# Nanobody variants against 2-iminobutanoate/2-iminopropanoate deaminase

The target is 2-iminobutanoate/2-iminopropanoate deaminase: MNEAIKTEKAPKAVGAYSQAIKAGGYLYTSGQIPIDPKTGVFVEGGVEAQTKQVMENLKQVIQEAGLDFDDVIKTTIYILDMGDFAAVNKVYEQYFTKTLPARSCVGVASLPKGALVEIELVASYQNK

The starting nanobody, numbered sequentially along its chain: AVQLQASGGGFVQPGGSLRLSCAASGFTVRDNQTGWFRQAPGKEREFVSYILDDDGITYYEDSVKGRFTISRDNSKNTVYLQMNSLRAEDTATYYCAALVLSREEKTVKKYWGQGTQVTVSS

Folding the sequences together gives this model.
């Protein structure tokens, strides 16, 4: 049985999904949108503020799973408006200090609850 | 223009109840996030509760869980905070707040109403 990761320090899973699943030496997260886990609502601000909250949400999930951003091997960034890529990247890159993960970034027609950005990641337990 | 009008505060003994109302205009409570914050004298404003745009999803600060209930009436564009089992430490000015999504401006803006005073004392 795959191990589900759950923490109150990231937005609650309010549907048929887990915040992350540990399987096969890897951790797979759900996509995070810029919800403040304490209030259940979006953070105030635009795409940079939203990206910061998304990355902080991912941080809490991977820390609950015993990992950090140095363990991340793949990220997928969903952006509502590709014109925001530079602003998203400016915040995103601050979380990675060693080997950078593989990355996809795609523009989408819509995101949950009108989010400007959503990010998911895969991390590895290989160095644990 | 976005406006939030809070009302329903008052003086109550410990263990009592009050119901706050927040009438909104310039946005719909159904489609946005509306909630309550409070500020005791000399302290920073703190989160109390939000109700989301989804039915049945609410968030509460830990100290009010089980005592306070947030709800809304979409036909009146109004959000309520039912406060039960009130304690002296609940004494504060209560502010209605909304986070309003602006797709055109690509941002989320927070708006504040005027406060309503809640005083819990023997």
């Amino acid at each position: 049985m795959n191990e589900a990761i759950k923490t109150e320090k990231a937005p609650k899973a309010v549907g048929a999904y887990s915040q992350a699943i540990k399987a096969g030496g890897y951790l797979y997260t759900s996509g995070q949108i810029p919800i403040d886990p304490k209030t259940g609502v979006f953070v105030e601000g635009g795409v940079e503020a939203q990206t910061k909250q998304v990355m902080e949400n991912l941080k809490q999930v991977i820390q609950e799973a015993g990992l950090d951003f140095d363990d991340v091997i793949k990220t997928t960034i969903y952006i509502l408006d590709m014109g925001d890529f530079a602003a998203v990247n400016k915040v995103y890159e601050q979380y990675f200090t060693k080997t950078l993960p593989a990355r996809s970034c795609v523009g989408v027609a819509s995101l949950p609850k009108g989010a400007l950005v959503e990010i998911e990641l895969v991390a590895s337990y290989q160095n644990k | 223009a976005v406006q939030l009008q809070a009302s329903g505060g008052g003086f109550v003994q410990p263990g009592g109840s009050l119901r706050l109302s927040c009438a909104a205009s310039g946005f719909t409570v159904r489609d946005n996030q509306t909630g309550w914050f409070r500020q005791a004298p000399g302290k920073e404003r703190e989160f109390v509760s939000y109700i989301l745009d989804d039915d049945g999803i609410t968030y509460y600060e830990d100290s009010v869980k089980g005592r306070f209930t947030i709800s809304r009436d979409n036909s009146k564009n109004t959000v309520y905070l039912q406060m039960n089992s009130l304690r002296a430490e609940d004494t504060a000015t209560y502010y209605c707040a909304a986070l309003v999504l602006s797709r055109e401006e690509k941002t989320v803006k927070k708006y504040w109403g005027q406060g309503t005073q809640v005083t819990v004392s023997s």

All structures and changes in binding described here come from computation, not experiment.

Variant 1. Swapping L to K at position 99 and K to Y at position 106, both in CDR3, brings a large predicted loss of binding against the starting design, which remains the baseline. Beforehand, L99 rests on target V41, while K106 forms salt bridges with target D81 and D84 and touches L116. The variant cannot be placed reliably on the target. A charge beside a nonpolar valine and the removal of a charge from an acidic patch are both plausible causes.

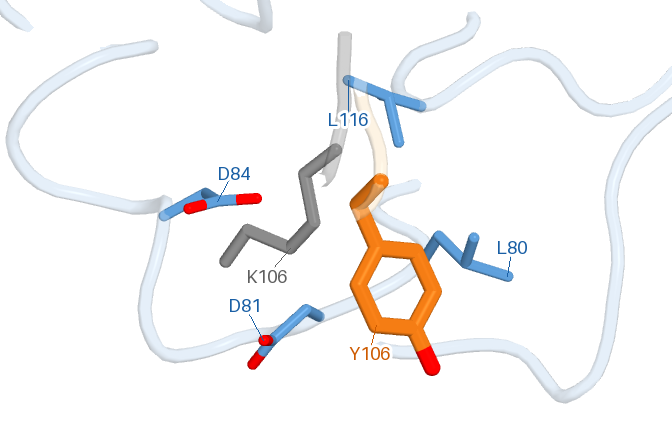
K to Y at position 106, overlaid on the earlier pose near target D81, D84 and L116, with the old side chain gray, the new one orange and target residues blue. These views use one predicted model apiece and draw its polar contacts as dashes; the text counts only contacts that most of the models share.

Variant 2. Y to T at position 59 in CDR2, with K to R at position 110 in CDR3, strengthens predicted binding. Y59 lies against target K12, T39 and G40; the smaller threonine touches only T39 but adds a hydrogen bond to its backbone. R110 keeps the lysine's packing and backbone hydrogen bond with target E44. Elsewhere, binder L52 and I57 lose touch with target G40 and V14, respectively. The new hydrogen bond may outweigh the lost packing, though this pair does not separate the swaps. Both enter the baseline.

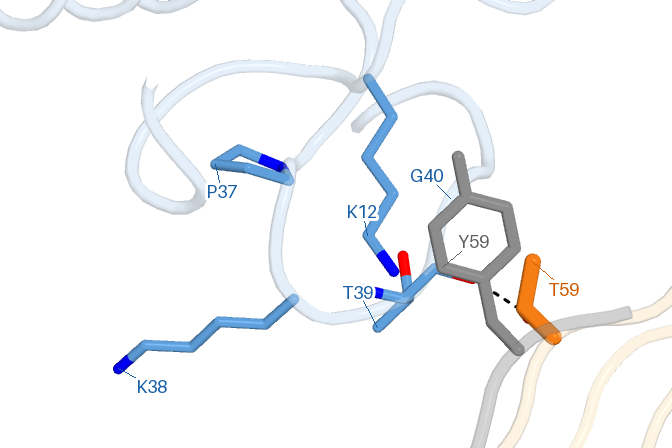
Y to T at position 59, beside target K12, T39 and G40.

Variant 3. Next come Y to P at position 50 in CDR2 and R to G at position 110. The prediction is sharply reduced binding, and no dependable complex emerges. In the baseline, Y50 covers target T39 and V41, and R110 meets target E44. Proline removes the aromatic ring and constrains the backbone, while glycine removes a side chain and loosens the backbone, so either could be responsible.

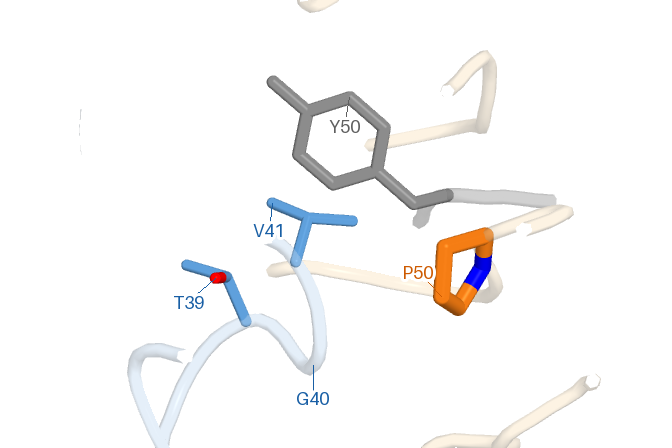
Y to P at position 50, with target T39, G40 and V41.

Variant 4. The swap under evaluation is Y to N at position 50, and the result is predicted to be a far looser binder than the baseline. Its position on the target is uncertain. Asparagine is short and polar, and probably cannot replace the broad surface that tyrosine lays against target T39 and V41.

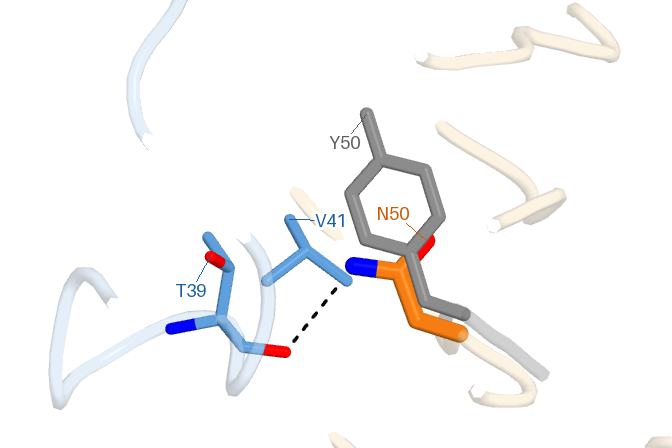
Y to N at position 50, near target T39 and V41.

Variant 5. If the binder is given Y to I at position 50 and T to Y at position 107 in CDR3, it is expected to bind far worse. No trustworthy arrangement is found for the complex. The swaps remove both the ring that meets target T39 and V41 and the threonine that hydrogen-bonds to the backbone of target G45 and G46. Their shares of the loss are unknown, and neither is kept.

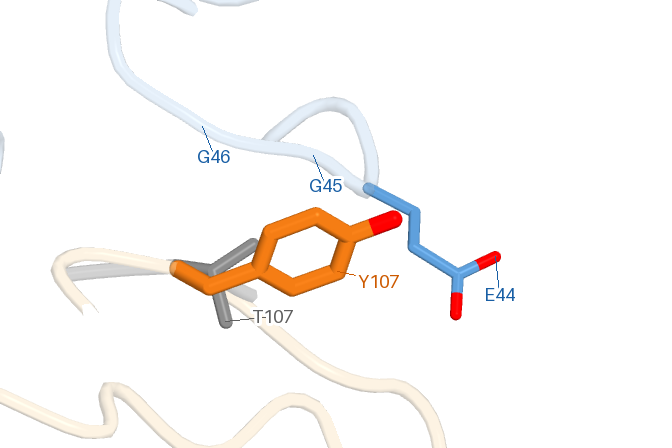
T to Y at position 107, alongside target E44, G45 and G46.

Variant 6. For L to V at position 99, the computed affinity improves, and this becomes the baseline. Leucine touches target V41 and E44 in the preceding baseline, whereas valine touches only V41. Binder L52 also loses its contact with target V41, and binder D55 its salt bridge with target K113. These losses do not explain a gain, although a shorter nonpolar side chain may sit more comfortably against the target loop.

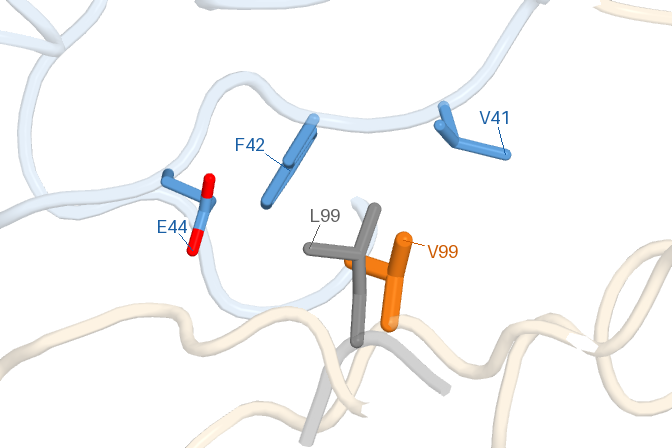
L to V at position 99, with target V41, F42 and E44.

Variant 7. Swapping T to Y at position 107 and V to F at position 108 carries a large predicted loss of binding. Y107 leans on target G45 and G46 without threonine's hydrogen bonds. F108 keeps the backbone-to-backbone hydrogen bond with target G45 and the contact with F42, but exchanges V43 and E44 for Q50 and G114. This stretch of CDR3 may fit too closely to accept both aromatic rings, and the baseline stands.

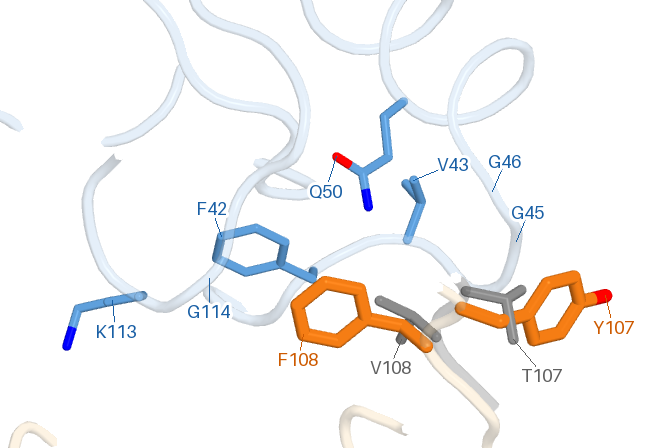
T to Y at position 107 and V to F at position 108, among target F42, G45, G46, Q50 and G114.

Variant 8. R to N at position 110 weakens modelled binding and is not kept. In this baseline, arginine only grazes target E44, while asparagine packs against it and makes a backbone hydrogen bond. The contacts therefore do not account for the decline. One possibility is that a positive charge near the glutamate helps even without close contact.

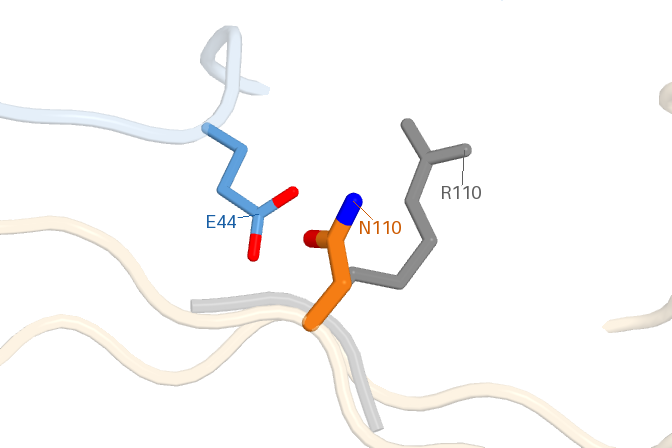
R to N at position 110, next to target E44.

Variant 9. With R to K at position 110, the prediction is essentially unchanged binding. Lysine packs against target E44 and makes a backbone hydrogen bond to it, while binder V99 slips away from target V41. Asparagine makes the same contacts with E44 yet fares worse, which suggests that the charge or length shared by lysine and arginine matters. The baseline keeps arginine.

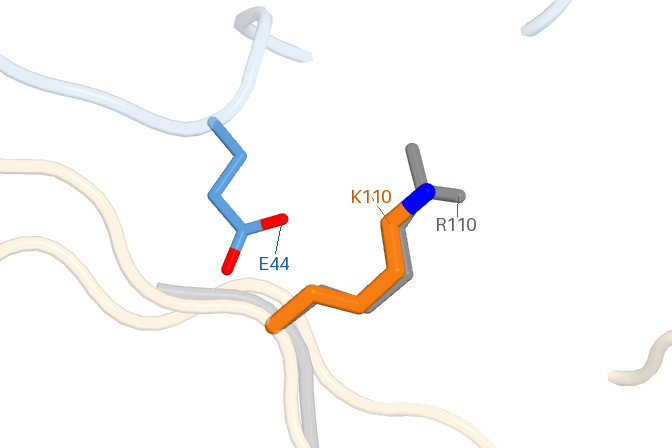
R to K at position 110, next to target E44.

Variant 10. Under evaluation are D to N at position 55 in CDR2 and L to V at position 101 in CDR3, giving a binder predicted to be about as tight as the baseline. Neither residue at position 55 has a lasting contact with the target. V101 retains leucine's contact with target G114 and adds F42, but the extra packing brings no evident net benefit. Neither swap is carried forward.

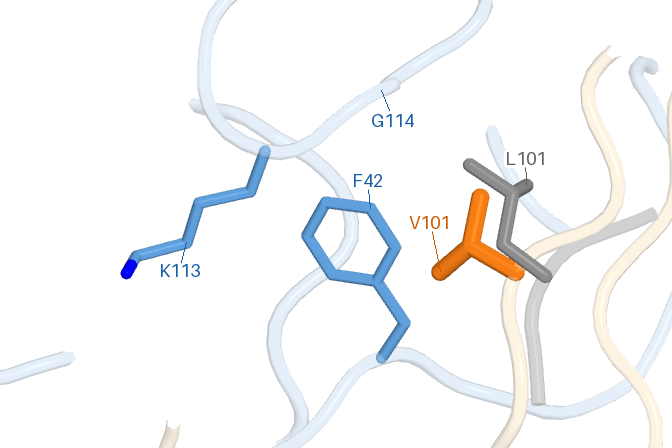
L to V at position 101, with target F42, K113 and G114.

Variant 11. Given T to N at position 107, the binder is expected to bind much as before. Threonine hydrogen-bonds to the backbone of target G45 and G46; asparagine keeps the bond to G46 and rests against G45. Glycines leave their backbone accessible, and either small polar side chain appears able to use it. Threonine stays.

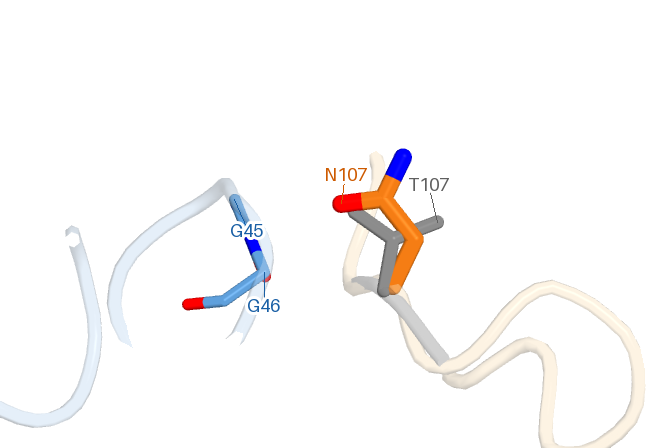
T to N at position 107, beside target G45 and G46.

Variant 12. For Y to L at position 50, the predicted affinity declines steeply. Leucine still reaches target V41 but gives up tyrosine's contact with T39. Nonpolar character alone thus seems insufficient here, and the flat ring may be needed to span both target residues. The baseline retains tyrosine.

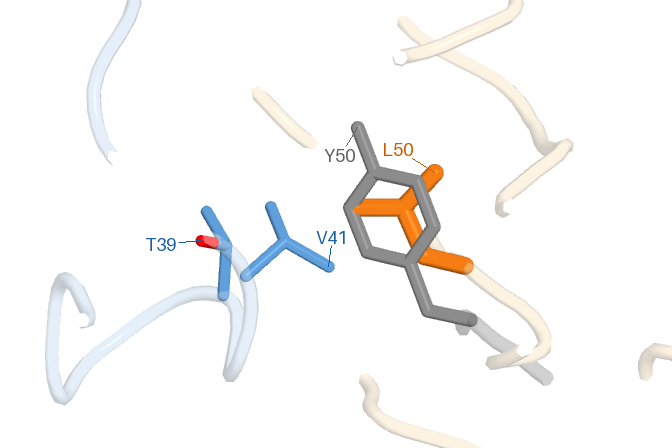
Y to L at position 50, near target T39 and V41.

Variant 13. Swapping V to F at position 99 and R to K at position 110 results in a large computed loss of binding, with no reliable placement on the target. In the baseline, V99 sits against target V41 and R110 just brushes E44. Since the lysine swap alone makes little difference in variant 9, phenylalanine is the likely cause. Its ring is probably too bulky for the space beside target V41.

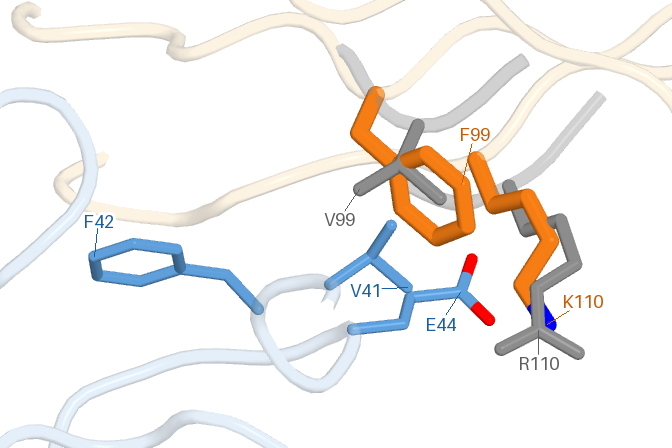
V to F at position 99 and R to K at position 110, with target V41, F42 and E44.

Variant 14. V to T at position 108 greatly weakens predicted binding. Threonine preserves the backbone-to-backbone hydrogen bond with target G45 and the contact with E44, but loses valine's packing against F42 and V43. The side chains are nearly the same shape, with a hydroxyl in place of a methyl, so the cost probably comes from putting a polar group against a nonpolar surface. Valine stays.

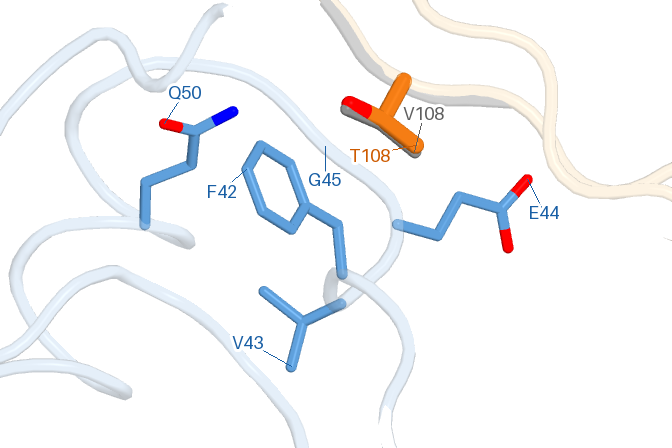
V to T at position 108, among target F42, V43, E44 and G45.

Variant 15. Next come V to I at position 100 and L to N at position 101, both in CDR3. The prediction is enhanced binding, and both join the baseline. Position 100 has no persistent target contact before or after. Where L101 simply touches target G114, asparagine hydrogen-bonds to the backbone of K113 and G114. Pairing an amide with exposed backbone is a plausible source of the gain, though an indirect contribution from I100 cannot be excluded.

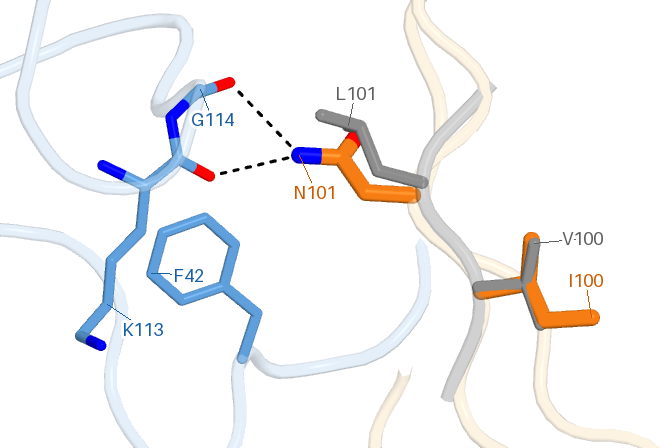
V to I at position 100 and L to N at position 101, with target F42, K113 and G114.

Variant 16. The swap in question is Y to W at position 50, and the modelled binder is far looser than the baseline. Tryptophan keeps the contact with target V41 and hydrogen-bonds to the backbone of T39. Binder R103 also reaches target L80, and binder R110 bonds to the backbone of target F42. However, binder T59 loses both its hydrogen bond and its packing with target T39, and binder L52 leaves target G40. The larger ring appears to make its contacts at its neighbours' expense.

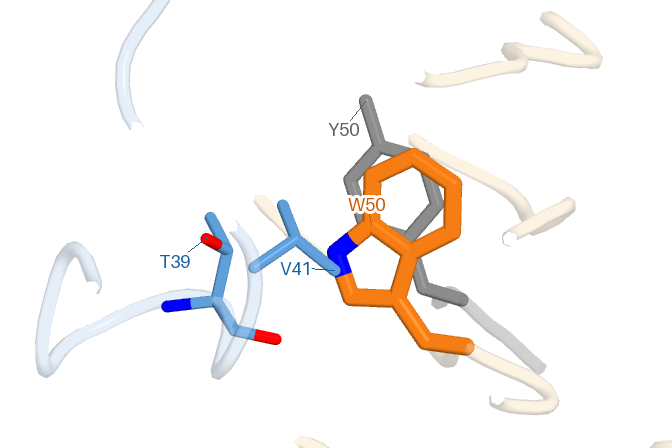
Y to W at position 50, near target T39 and V41.

Variant 17. If the binder receives D to A at position 53 in CDR2 and V to I at position 99, it is expected to bind worse. D53 has only a glancing contact with target K113, and alanine has no stable one. Isoleucine meets target V41 as valine does. Elsewhere, binder D54 loses its salt bridge with target K113, and binder L52 its contact with target G40. Less negative charge near K113, extra bulk at position 99, or both may be to blame. Neither swap is kept.

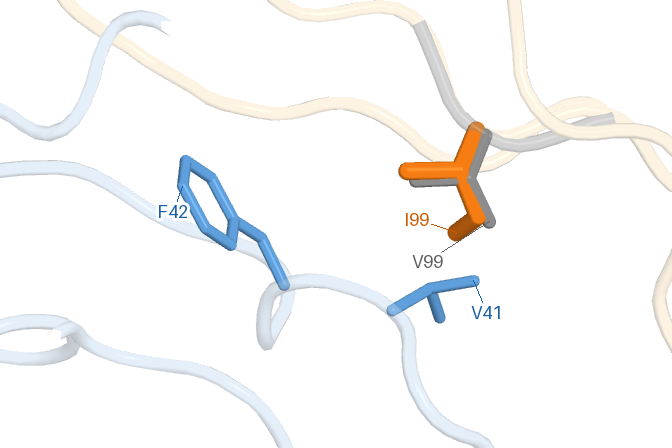
V to I at position 99, beside target V41 and F42.

The best design overall is variant 15: AVQLQASGGGFVQPGGSLRLSCAASGFTVRDNQTGWFRQAPGKEREFVSYILDDDGITTYEDSVKGRFTISRDNSKNTVYLQMNSLRAEDTATYYCAAVINSREEKTVKRYWGQGTQVTVSS

It carries Y to T at position 59, L to V at position 99, V to I at position 100, L to N at position 101 and K to R at position 110. It is predicted to bind far better than the starting design, and its interface is modelled with confidence.

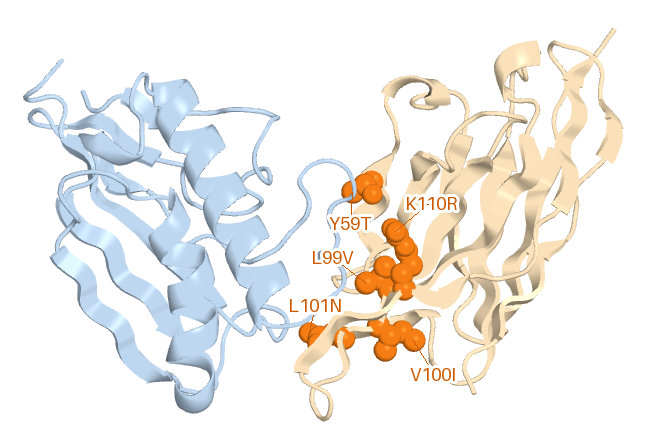
The whole final complex, with the target pale blue, the binder pale orange and the side chains that differ from the start as orange spheres.

The predictions favor a binder that fits closely along the target loop from T39 to G46, with binder positions 50, 99 and 108 especially sensitive. Position 50 calls for tyrosine across target T39 and V41, since asparagine, leucine and tryptophan each fare far worse. Position 99 does best with a compact valine against target V41, and position 108 with a nonpolar valine against target F42 and V43.

Around this core, the predictions favor small polar side chains that reach the target's backbone: threonine at 59 for T39, threonine or asparagine at 107 for the G45 and G46 segment, and asparagine at 101 for K113 and G114. The support for positions 59 and 101 comes from paired swaps. Complementary charges complete the modelled interface, with binder D54 at target K113, binder K106 at target D81 and D84, and arginine or lysine at 110 near target E44, though only the last of these positions is varied alone.

The changes to avoid, on these predictions, are replacing the tyrosine at 50, adding bulk at 99, making 108 polar and putting a short neutral side chain at 110. Paired swaps also caution against a charge at 99 and aromatic rings at 106 through 108.